The surface this nanobody covers on RelE, an addiction module toxin from Tannerella sp. oral taxon 808, takes in an N-terminal strand, two helices and the loop between them. It is a hydrophobic patch bordered by charged, mostly basic side chains.

Target sequence: MKKLRFSTKARKDLKRYRNQPERMRRLFAVIDVLLKDERLPEAFKMHGLSGRYTGCLECHVENDFLLIWRDEEENCLYVLRVGTHSELFGS

Starting nanobody: QVQLQESGGGLVQAGGSLRLSCAASGRTFITYIMGWFRQAPGKEREFVATIILEVGITYYTDSVKGRFTISRDNAKNTVYLQMNSLKPDDTAVYYCAARGLGGGSLSLPSNYPYWGQGTQVTVSS

Here is the predicted structure of the unmutated complex.
């Protein structure tokens, strides 16, 4: 079981969604799978990122609700961002 | 295996304050969410407050908002419930509970695999 950490931006991202309980539940279910080193189902479209997120992974918790993370030293899952495409890649 | 031990219960007059503590031991690194539930005589165990430990997001049942505060001391694996402006209706056995990230609603007792033995809080008028 991995340790779980959140970036400063990810903590702010999560607080934005705190009053959307079904979205939060789906997000935590995905993170739980990742903490156990289990394979995400194909529907989550897990893939690697490039550019400023080189070395990070992304999946689609919902069609337009994304999770960006990376594996770090000492068996740690480091969540960088959660949010919509616009929030994470727009403007 | 995670063990939870509550403390800080007691008798207090209405309007008073108490601080409950819950010390966690064992395999605590697998519990990402901790919370407080309470059970009054003749009633079902009800949700009071929960905290998502790494991010510090908290949730409260409506009847305690503004009066109760859940917090954590990361260095001691301890969660607290500060209870202010206590009312006779707050009289109950208070239970600490812990769980992982997966699963359903944070307010359902059945979603928590780890429980303390409870501490009595009695609020007199």
């Amino acid at each position: 079981m991995k340790k779980l950490r959140f970036s400063t931006k990810a903590r702010k991202d999560l607080k934005r969604y705190r009053n959307q309980p079904e979205r939060m539940r789906r997000l935590f279910a995905v993170i739980d799978v990742l903490l156990k080193d289990e394979r995400l189902p194909e529907a989550f479209k897990m893939h690697g990122l490039s550019g400023r997120y080189t070395g990070c992974l992304e999946c689609h918790v919902e069609n337009d609700f994304l999770l960006i993370w990376r594996d770090e030293e000492e068996n740690c899952l480091y969540v960088l961002r959660v949010g919509t495409h616009s929030e994470l890649f727009g403007s | 295996q995670v063990q939870l031990q509550e403390s800080g219960g007691g008798l207090v007059q209405a309007g008073g304050s108490l601080r409950l503590s819950c010390a966690a031991s064992g395999r605590t690194f697998i519990t990402y969410i901790m919370g407080w539930f309470r059970q009054a005589p003749g009633k079902e165990r009800e949700f009071v407050a929960t905290i998502i430990l790494e991010v510090g997001i908290t949730y409260y049942t409506d009847s305690v908002k503004g009066r109760f505060t859940i917090s954590r001391d990361n260095a001691k694996n301890t969660v607290y419930l500060q209870m202010n402006s206590l009312k006779p209706d707050d009289t109950a056995v208070y239970y600490c509970a812990a769980r992982g990230l997966g699963g359903g609603s944070l307010s359902l007792p059945s979603n928590y695999p780890y429980w303390g033995q409870g501490t009595q809080v009695t609020v007199s008028s």

Numbering runs sequentially along each chain, with no antibody scheme. The structures and binding outcomes here are all computed, with no measurements behind them.

At the start, CDR2 supplies most of the interface, reaching from the target's strand at F6 past helical R11, L14 and F28 to R18 in the loop. CDR1 sits by the target's N-terminus, and L101 of CDR3 rests on target F28 and I31. Each round mutates the best design so far, which I call the baseline.

Round 1 combines T to D at position 58 with G to A at position 102. The variant is predicted to bind the target better. In CDR2, D58 keeps the backbone hydrogen bond to target R18 and adds a salt bridge to it. In CDR3, alanine rests against target D32, which glycine only grazes. Either gain could be responsible, and both mutations go into the new baseline.

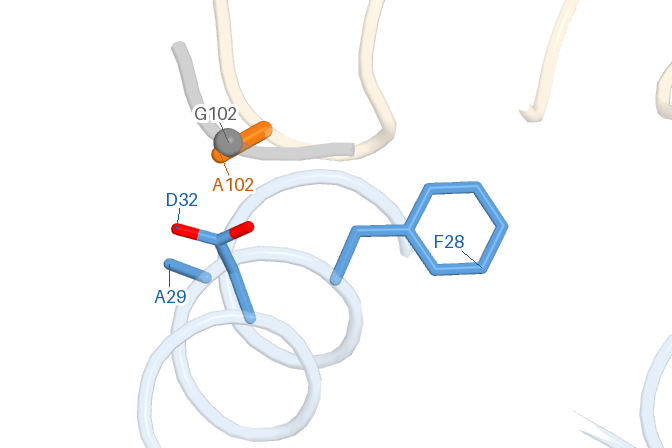
G to A at position 102 beside target F28, A29 and D32, with the old residue gray, the new one orange and the target's residues blue. Throughout, dashed lines are the polar contacts of just the one model drawn; the description keeps to bonds found in a majority of the models.

Round 2 tries V to L at position 55, in CDR2. The leucine form performs worse than the baseline in the prediction. It keeps valine's contacts with target F6, R11 and L14 and also reaches F28, but binder E54 loses its contact with target R5. The larger side chain may nudge the loop out of place, so the extra contact need not mean a better fit.

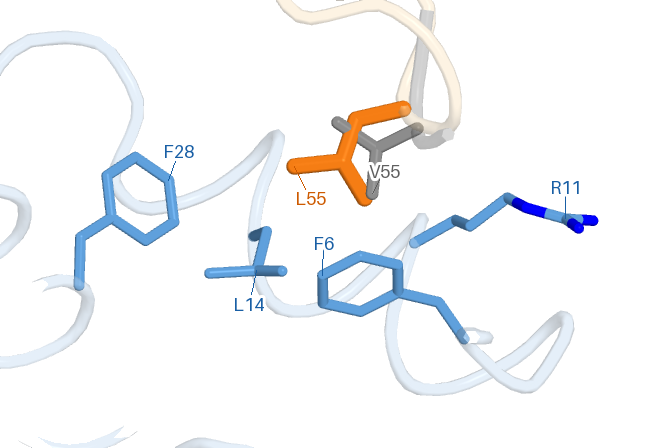
V to L at position 55, with target F6, R11, L14 and F28.

Round 3 makes E to D at position 54, next door. The calculation places it below the baseline. Glutamate lies against target R5 and F6 and forms a salt bridge with R11, while aspartate keeps only F6. Since the charge is unchanged, the shorter reach is the likely cost.

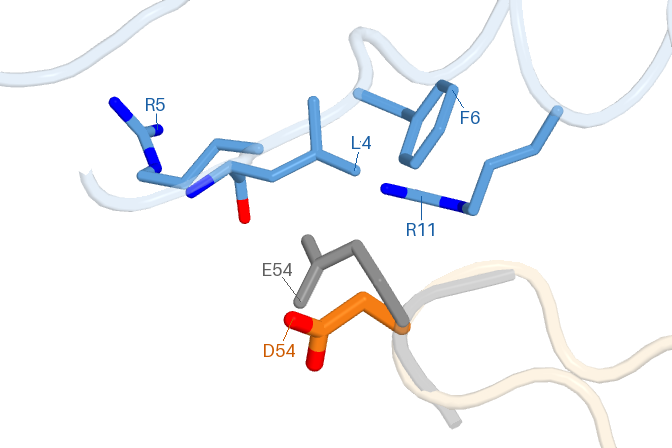
E to D at position 54, with target L4, R5, F6 and R11.

Round 4 changes Y to E at position 59, also in CDR2. Predicted binding trails the baseline by a wide margin. Tyrosine lies against target R18 and hydrogen bonds to its backbone, whereas the glutamate variant has no reliable placement on the target. An acid near arginine sounds attractive, but it apparently cannot stand in for the phenol ring.

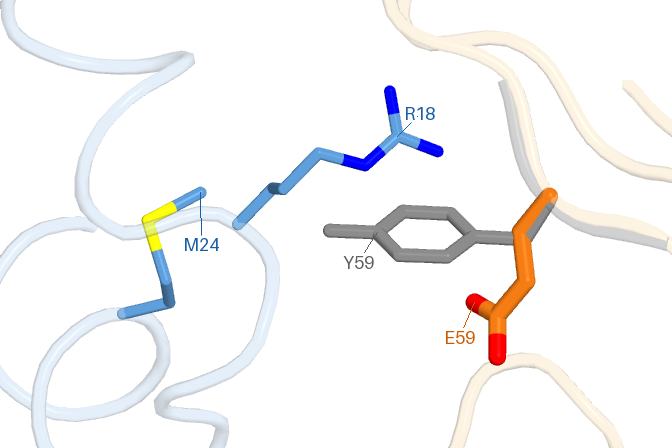
Y to E at position 59, overlaid on the baseline pose, with target R18 and M24.

Round 5 moves to CDR1 with Y to V at position 32. By the model's reckoning, this is about as good a binder as the baseline, which stays in place. Tyrosine's hydrogen bond to the target K2 backbone and its contacts with L4 and L35 disappear, and valine finds no steady partner. Binder E54 also loses target R5. These contacts seem to contribute little on balance.

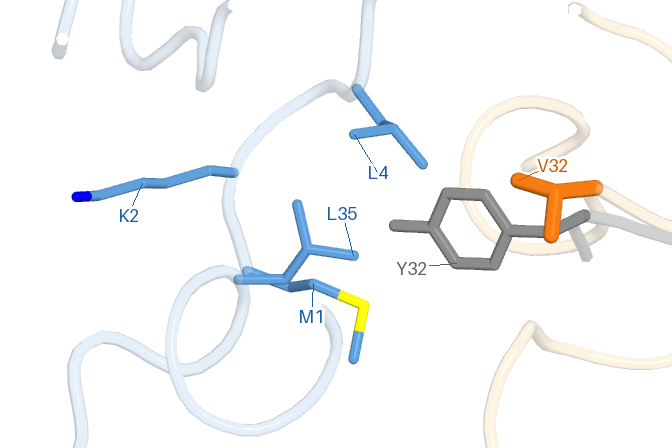
Y to V at position 32, with target M1, K2, L4 and L35.

Round 6 tests Y to K at position 59. Modelled binding is severely impaired. Where tyrosine holds target R18, the lysine variant yields no dependable complex. It gives up the ring and brings a positive charge toward an arginine, and both plausibly hurt.

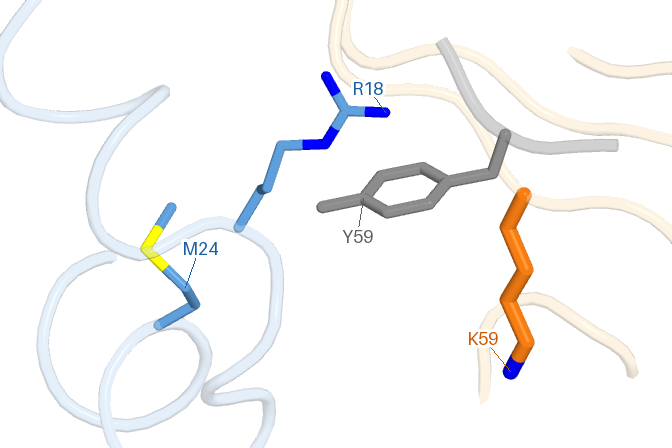
Y to K at position 59, near target R18 and M24.

Round 7 pairs I to L at position 52 with E to Q at position 54, both in CDR2. The variant is expected to bind about equally well and is not carried forward. Leucine meets target F28 as isoleucine does. Glutamine keeps target F6 but trades the R5 contact and R11 salt bridge for a hydrogen bond to the L4 backbone, while binder Y32 loses its bond to target K2. The charge at 54 looks dispensable, though the two mutations could be offsetting each other.

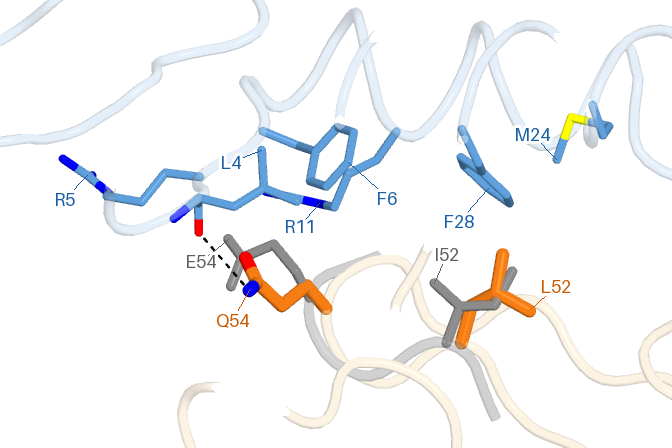
I to L at position 52 and E to Q at position 54, with target L4, R5, F6, R11, M24 and F28.

Round 8 tries Y to I at position 59. In the model, this form performs far worse than the baseline. No trustworthy pose emerges to replace tyrosine's hold on target R18. Isoleucine has neither a flat ring nor a hydroxyl, which suggests that hydrophobicity alone is not enough here.

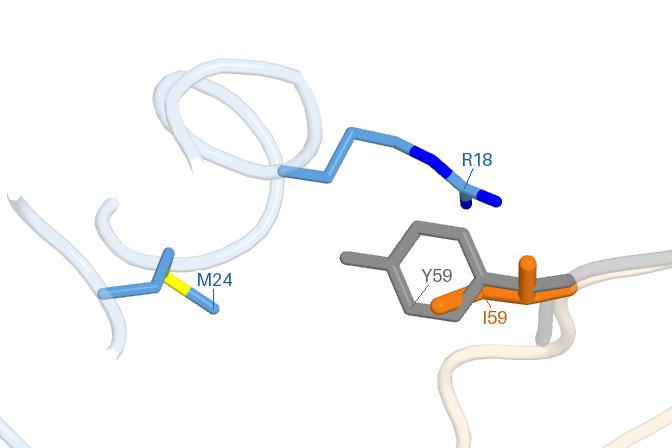
Y to I at position 59, overlaid on the baseline pose, with target R18 and M24.

Round 9 makes Y to S at position 59. The prediction puts it far below the baseline. The variant cannot be placed with confidence. Serine retains a hydroxyl, but is probably too short to reach the target R18 backbone or cover that residue as tyrosine does.

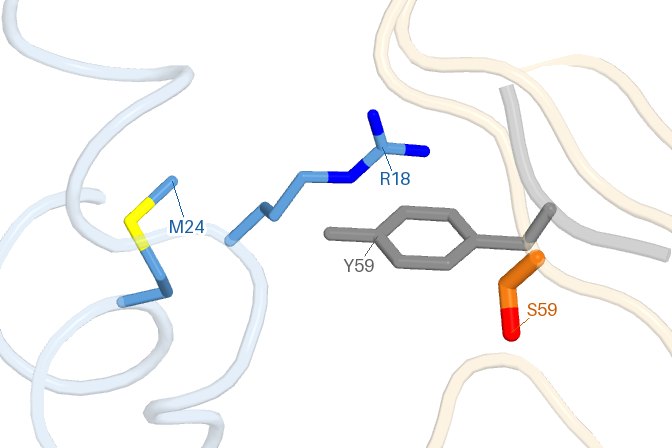
Y to S at position 59, beside target R18 and M24.

Round 10 changes I to Q at position 57, in CDR2. Computed binding falls far behind that of the baseline. Isoleucine nestles against target L14, K15 and R18, while the glutamine variant has no convincing pose. Lysine and arginine have long hydrocarbon stems, so this spot is probably greasier than its charges imply and a poor home for an amide.

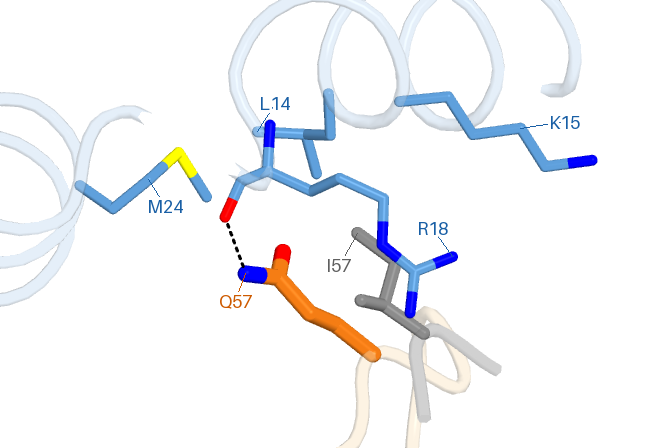
I to Q at position 57, with target L14, K15, R18 and M24.

Round 11 combines I to Q at position 57 with D to E at position 58. The model rates this a much weaker binder than the baseline. With the pose uncertain, neither the packing at 57 nor the bonds from 58 to target R18 can be counted on. Glutamine alone already does comparable damage, so all we learn about the longer acid is that it offers no rescue.

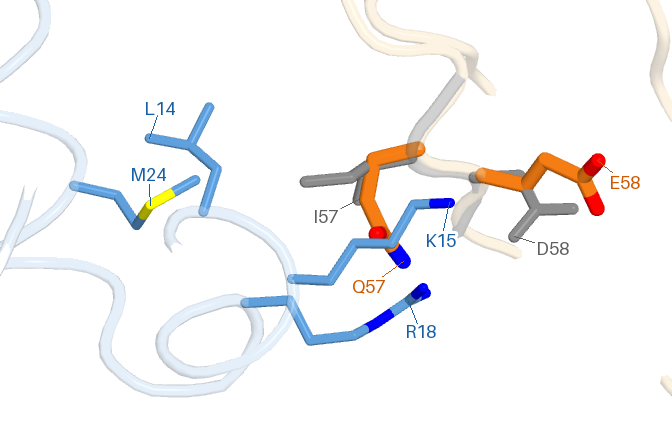
I to Q at position 57 and D to E at position 58, overlaid on the baseline pose, with target L14, K15, R18 and M24.

Round 12 tests T to V at position 31, in CDR1. Predicted binding is improved, and V31 joins the baseline. Neither residue has a steady contact with the target, so the contacts do not explain the gain. Swapping a hydroxyl for a methyl might affect the loop's shape, but that is a guess.

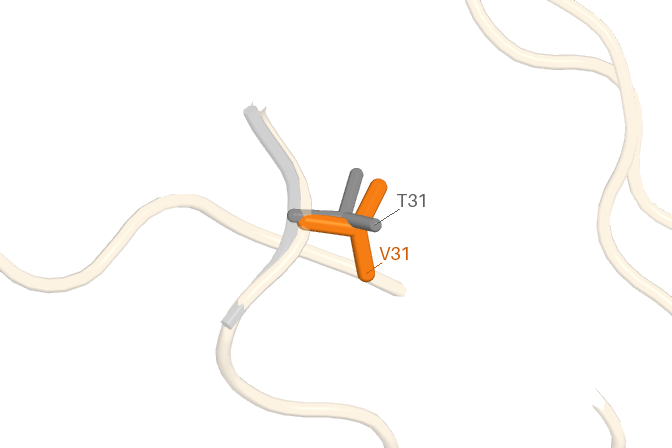
T to V at position 31, with no target residue close enough to draw.

Round 13 tries V to W at position 55. The variant is predicted to bind far worse. Valine sits against target F6 and L14 in this baseline, and with tryptophan no reliable complex is found. Together with the milder loss for leucine, this points to a snug space that suits a small side chain.

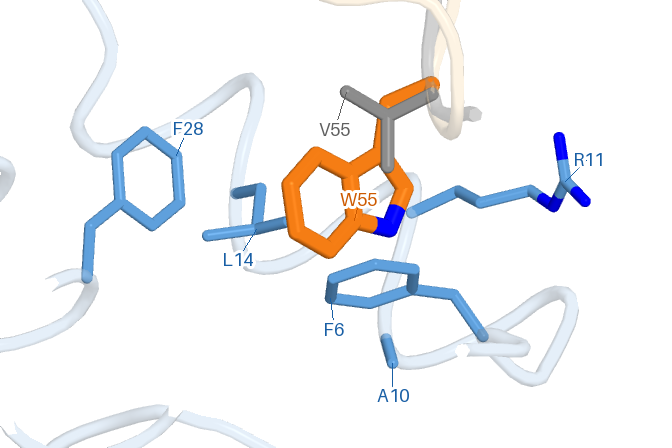
V to W at position 55, overlaid on the baseline pose, with target F6, A10, R11, L14 and F28.

Round 14 pairs I to T at position 52 with E to P at position 54. This form performs much worse than the baseline in the calculation. The baseline's contacts, from I52 to target F28 and from E54 to R5, F6 and R11, give way to an uncertain pose. Threonine offers less hydrophobic surface, and proline restricts the backbone and removes its amide hydrogen. Either or both could be to blame.

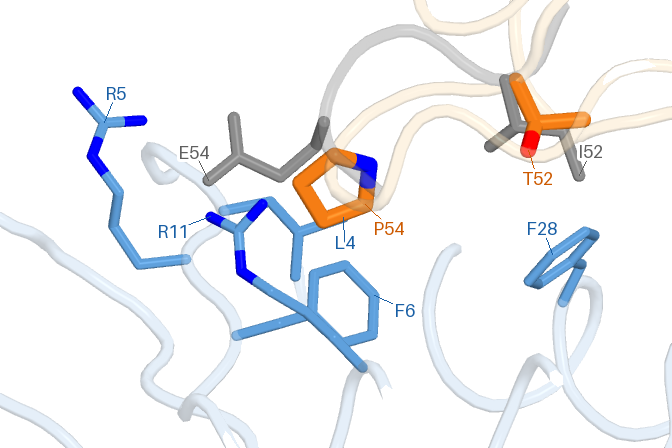
I to T at position 52 and E to P at position 54, overlaid on the baseline pose, with target L4, R5, F6, R11 and F28.

Round 15 makes Y to H at position 32. The model places it above the baseline, so H32 is carried forward. Tyrosine touches target L4 and L35 at this stage, and the smaller, more polar histidine keeps only L4. Binder E54 also loses its contact with target R5 and its salt bridge to R11. These losses leave the gain unexplained, but again suggest that this salt bridge is optional.

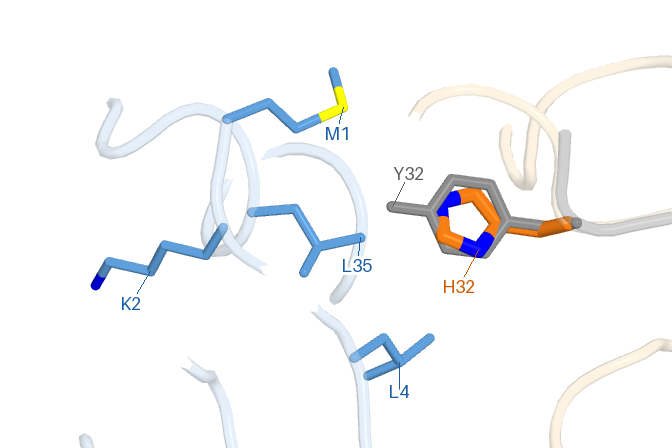
Y to H at position 32, with target M1, K2, L4 and L35.

Round 16 changes I to V at position 57. Modelled binding trails that of the baseline. Valine, one carbon smaller, still meets target K15 and R18 but no longer reaches L14. That hydrophobic contact is probably part of what makes isoleucine valuable.

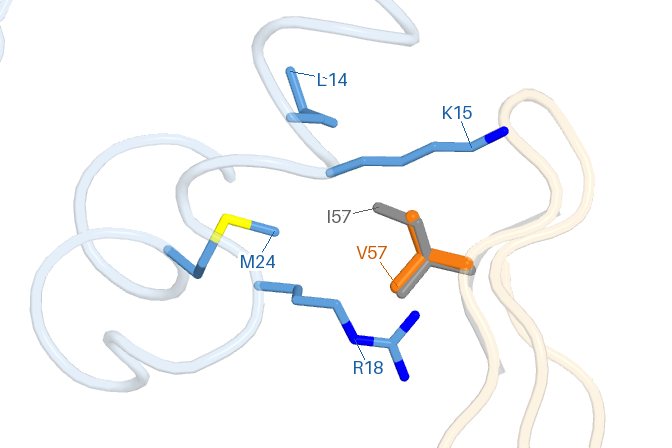
I to V at position 57, with target L14, K15, R18 and M24.

Round 17 tests G to D at position 104, in CDR3. By the model's estimate, the variant binds about as well as the baseline, and glycine stays. Aspartate turns a glancing contact with target R25 into a salt bridge. The cost of shedding water or losing glycine's flexibility may cancel the benefit.

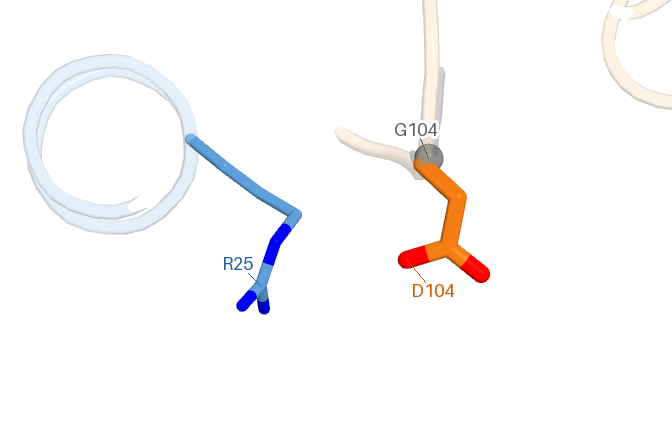
G to D at position 104, beside target R25.

Round 18 combines F to R at position 29, in CDR1, with I to F at position 57. Computed binding is badly impaired. In the baseline, binder F29 only brushes target M1 while I57 fits against L14, K15 and R18; the variant has no dependable pose. Given how sensitive 57 is, I suspect the bulky ring, but losing F29 could also unsettle CDR1.

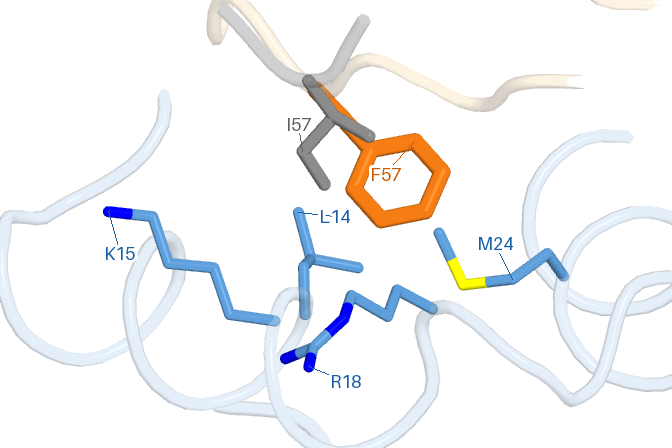
I to F at position 57, with target L14, K15, R18 and M24.

Round 19 pairs E to Q at position 54 with A to N at position 102. The variant is expected to bind worse, so the baseline stands. Glutamine keeps target F6 but loses L4, while asparagine keeps target D32 and adds A29. Glutamine is tolerated in round 7, which casts some suspicion on asparagine, but the background differs and neither mutation is tested alone.

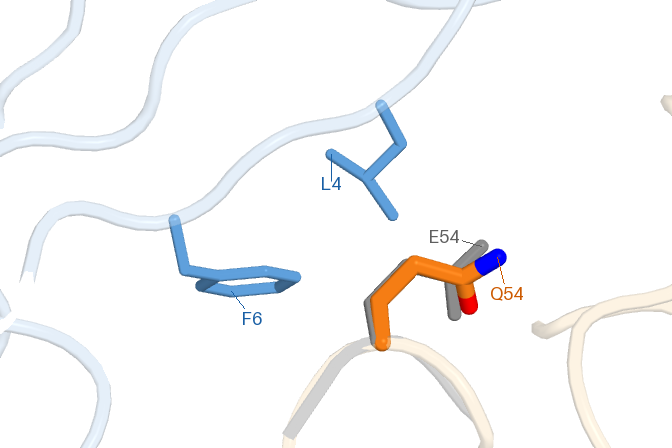
E to Q at position 54, with target L4 and F6.

The best design overall is the one from round 15, carrying V31, H32, D58 and A102. It is predicted to bind far better than the starting nanobody, and its interface is modelled with confidence.

Final sequence: QVQLQESGGGLVQAGGSLRLSCAASGRTFIVHIMGWFRQAPGKEREFVATIILEVGIDYYTDSVKGRFTISRDNAKNTVYLQMNSLKPDDTAVYYCAARGLAGGSLSLPSNYPYWGQGTQVTVSS

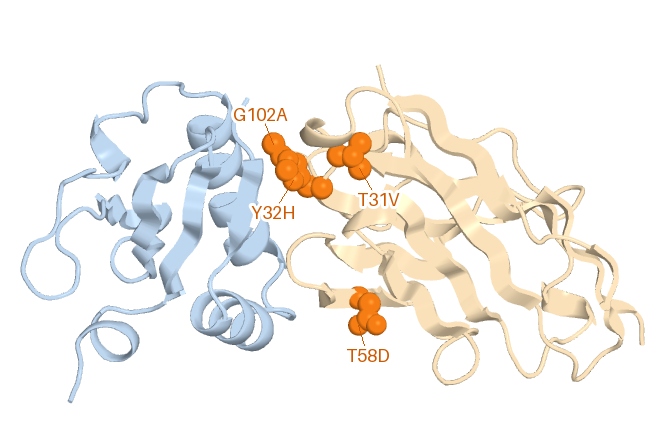
The whole final complex, with the target pale blue, the binder pale orange and the side chains that differ from the start as orange spheres.

For this target, the predictions favor an interface built on CDR2. They prefer tyrosine at binder position 59, lying against target R18 and bonding to its backbone, and isoleucine at 57, long enough to reach target L14. Position 55 suits a small hydrophobe such as valine against target F6 and L14, and 54 does better with glutamate's length than with aspartate's. Aliphatic side chains at 52 and 101 cover target F28, although 101 is never varied.

Around that core, the predictions favor aspartate at 58, facing target R18, together with alanine at 102, against target D32. In CDR1 they prefer valine at 31 and histidine at 32, for reasons the contacts do not reveal. Salt bridges to target R11 and R25 appear to buy little. What they argue against is replacing binder Y59, enlarging V55, making I57 shorter or polar and, on the weaker evidence of paired mutations, putting a ring at 57 or combining threonine at 52 with proline at 54.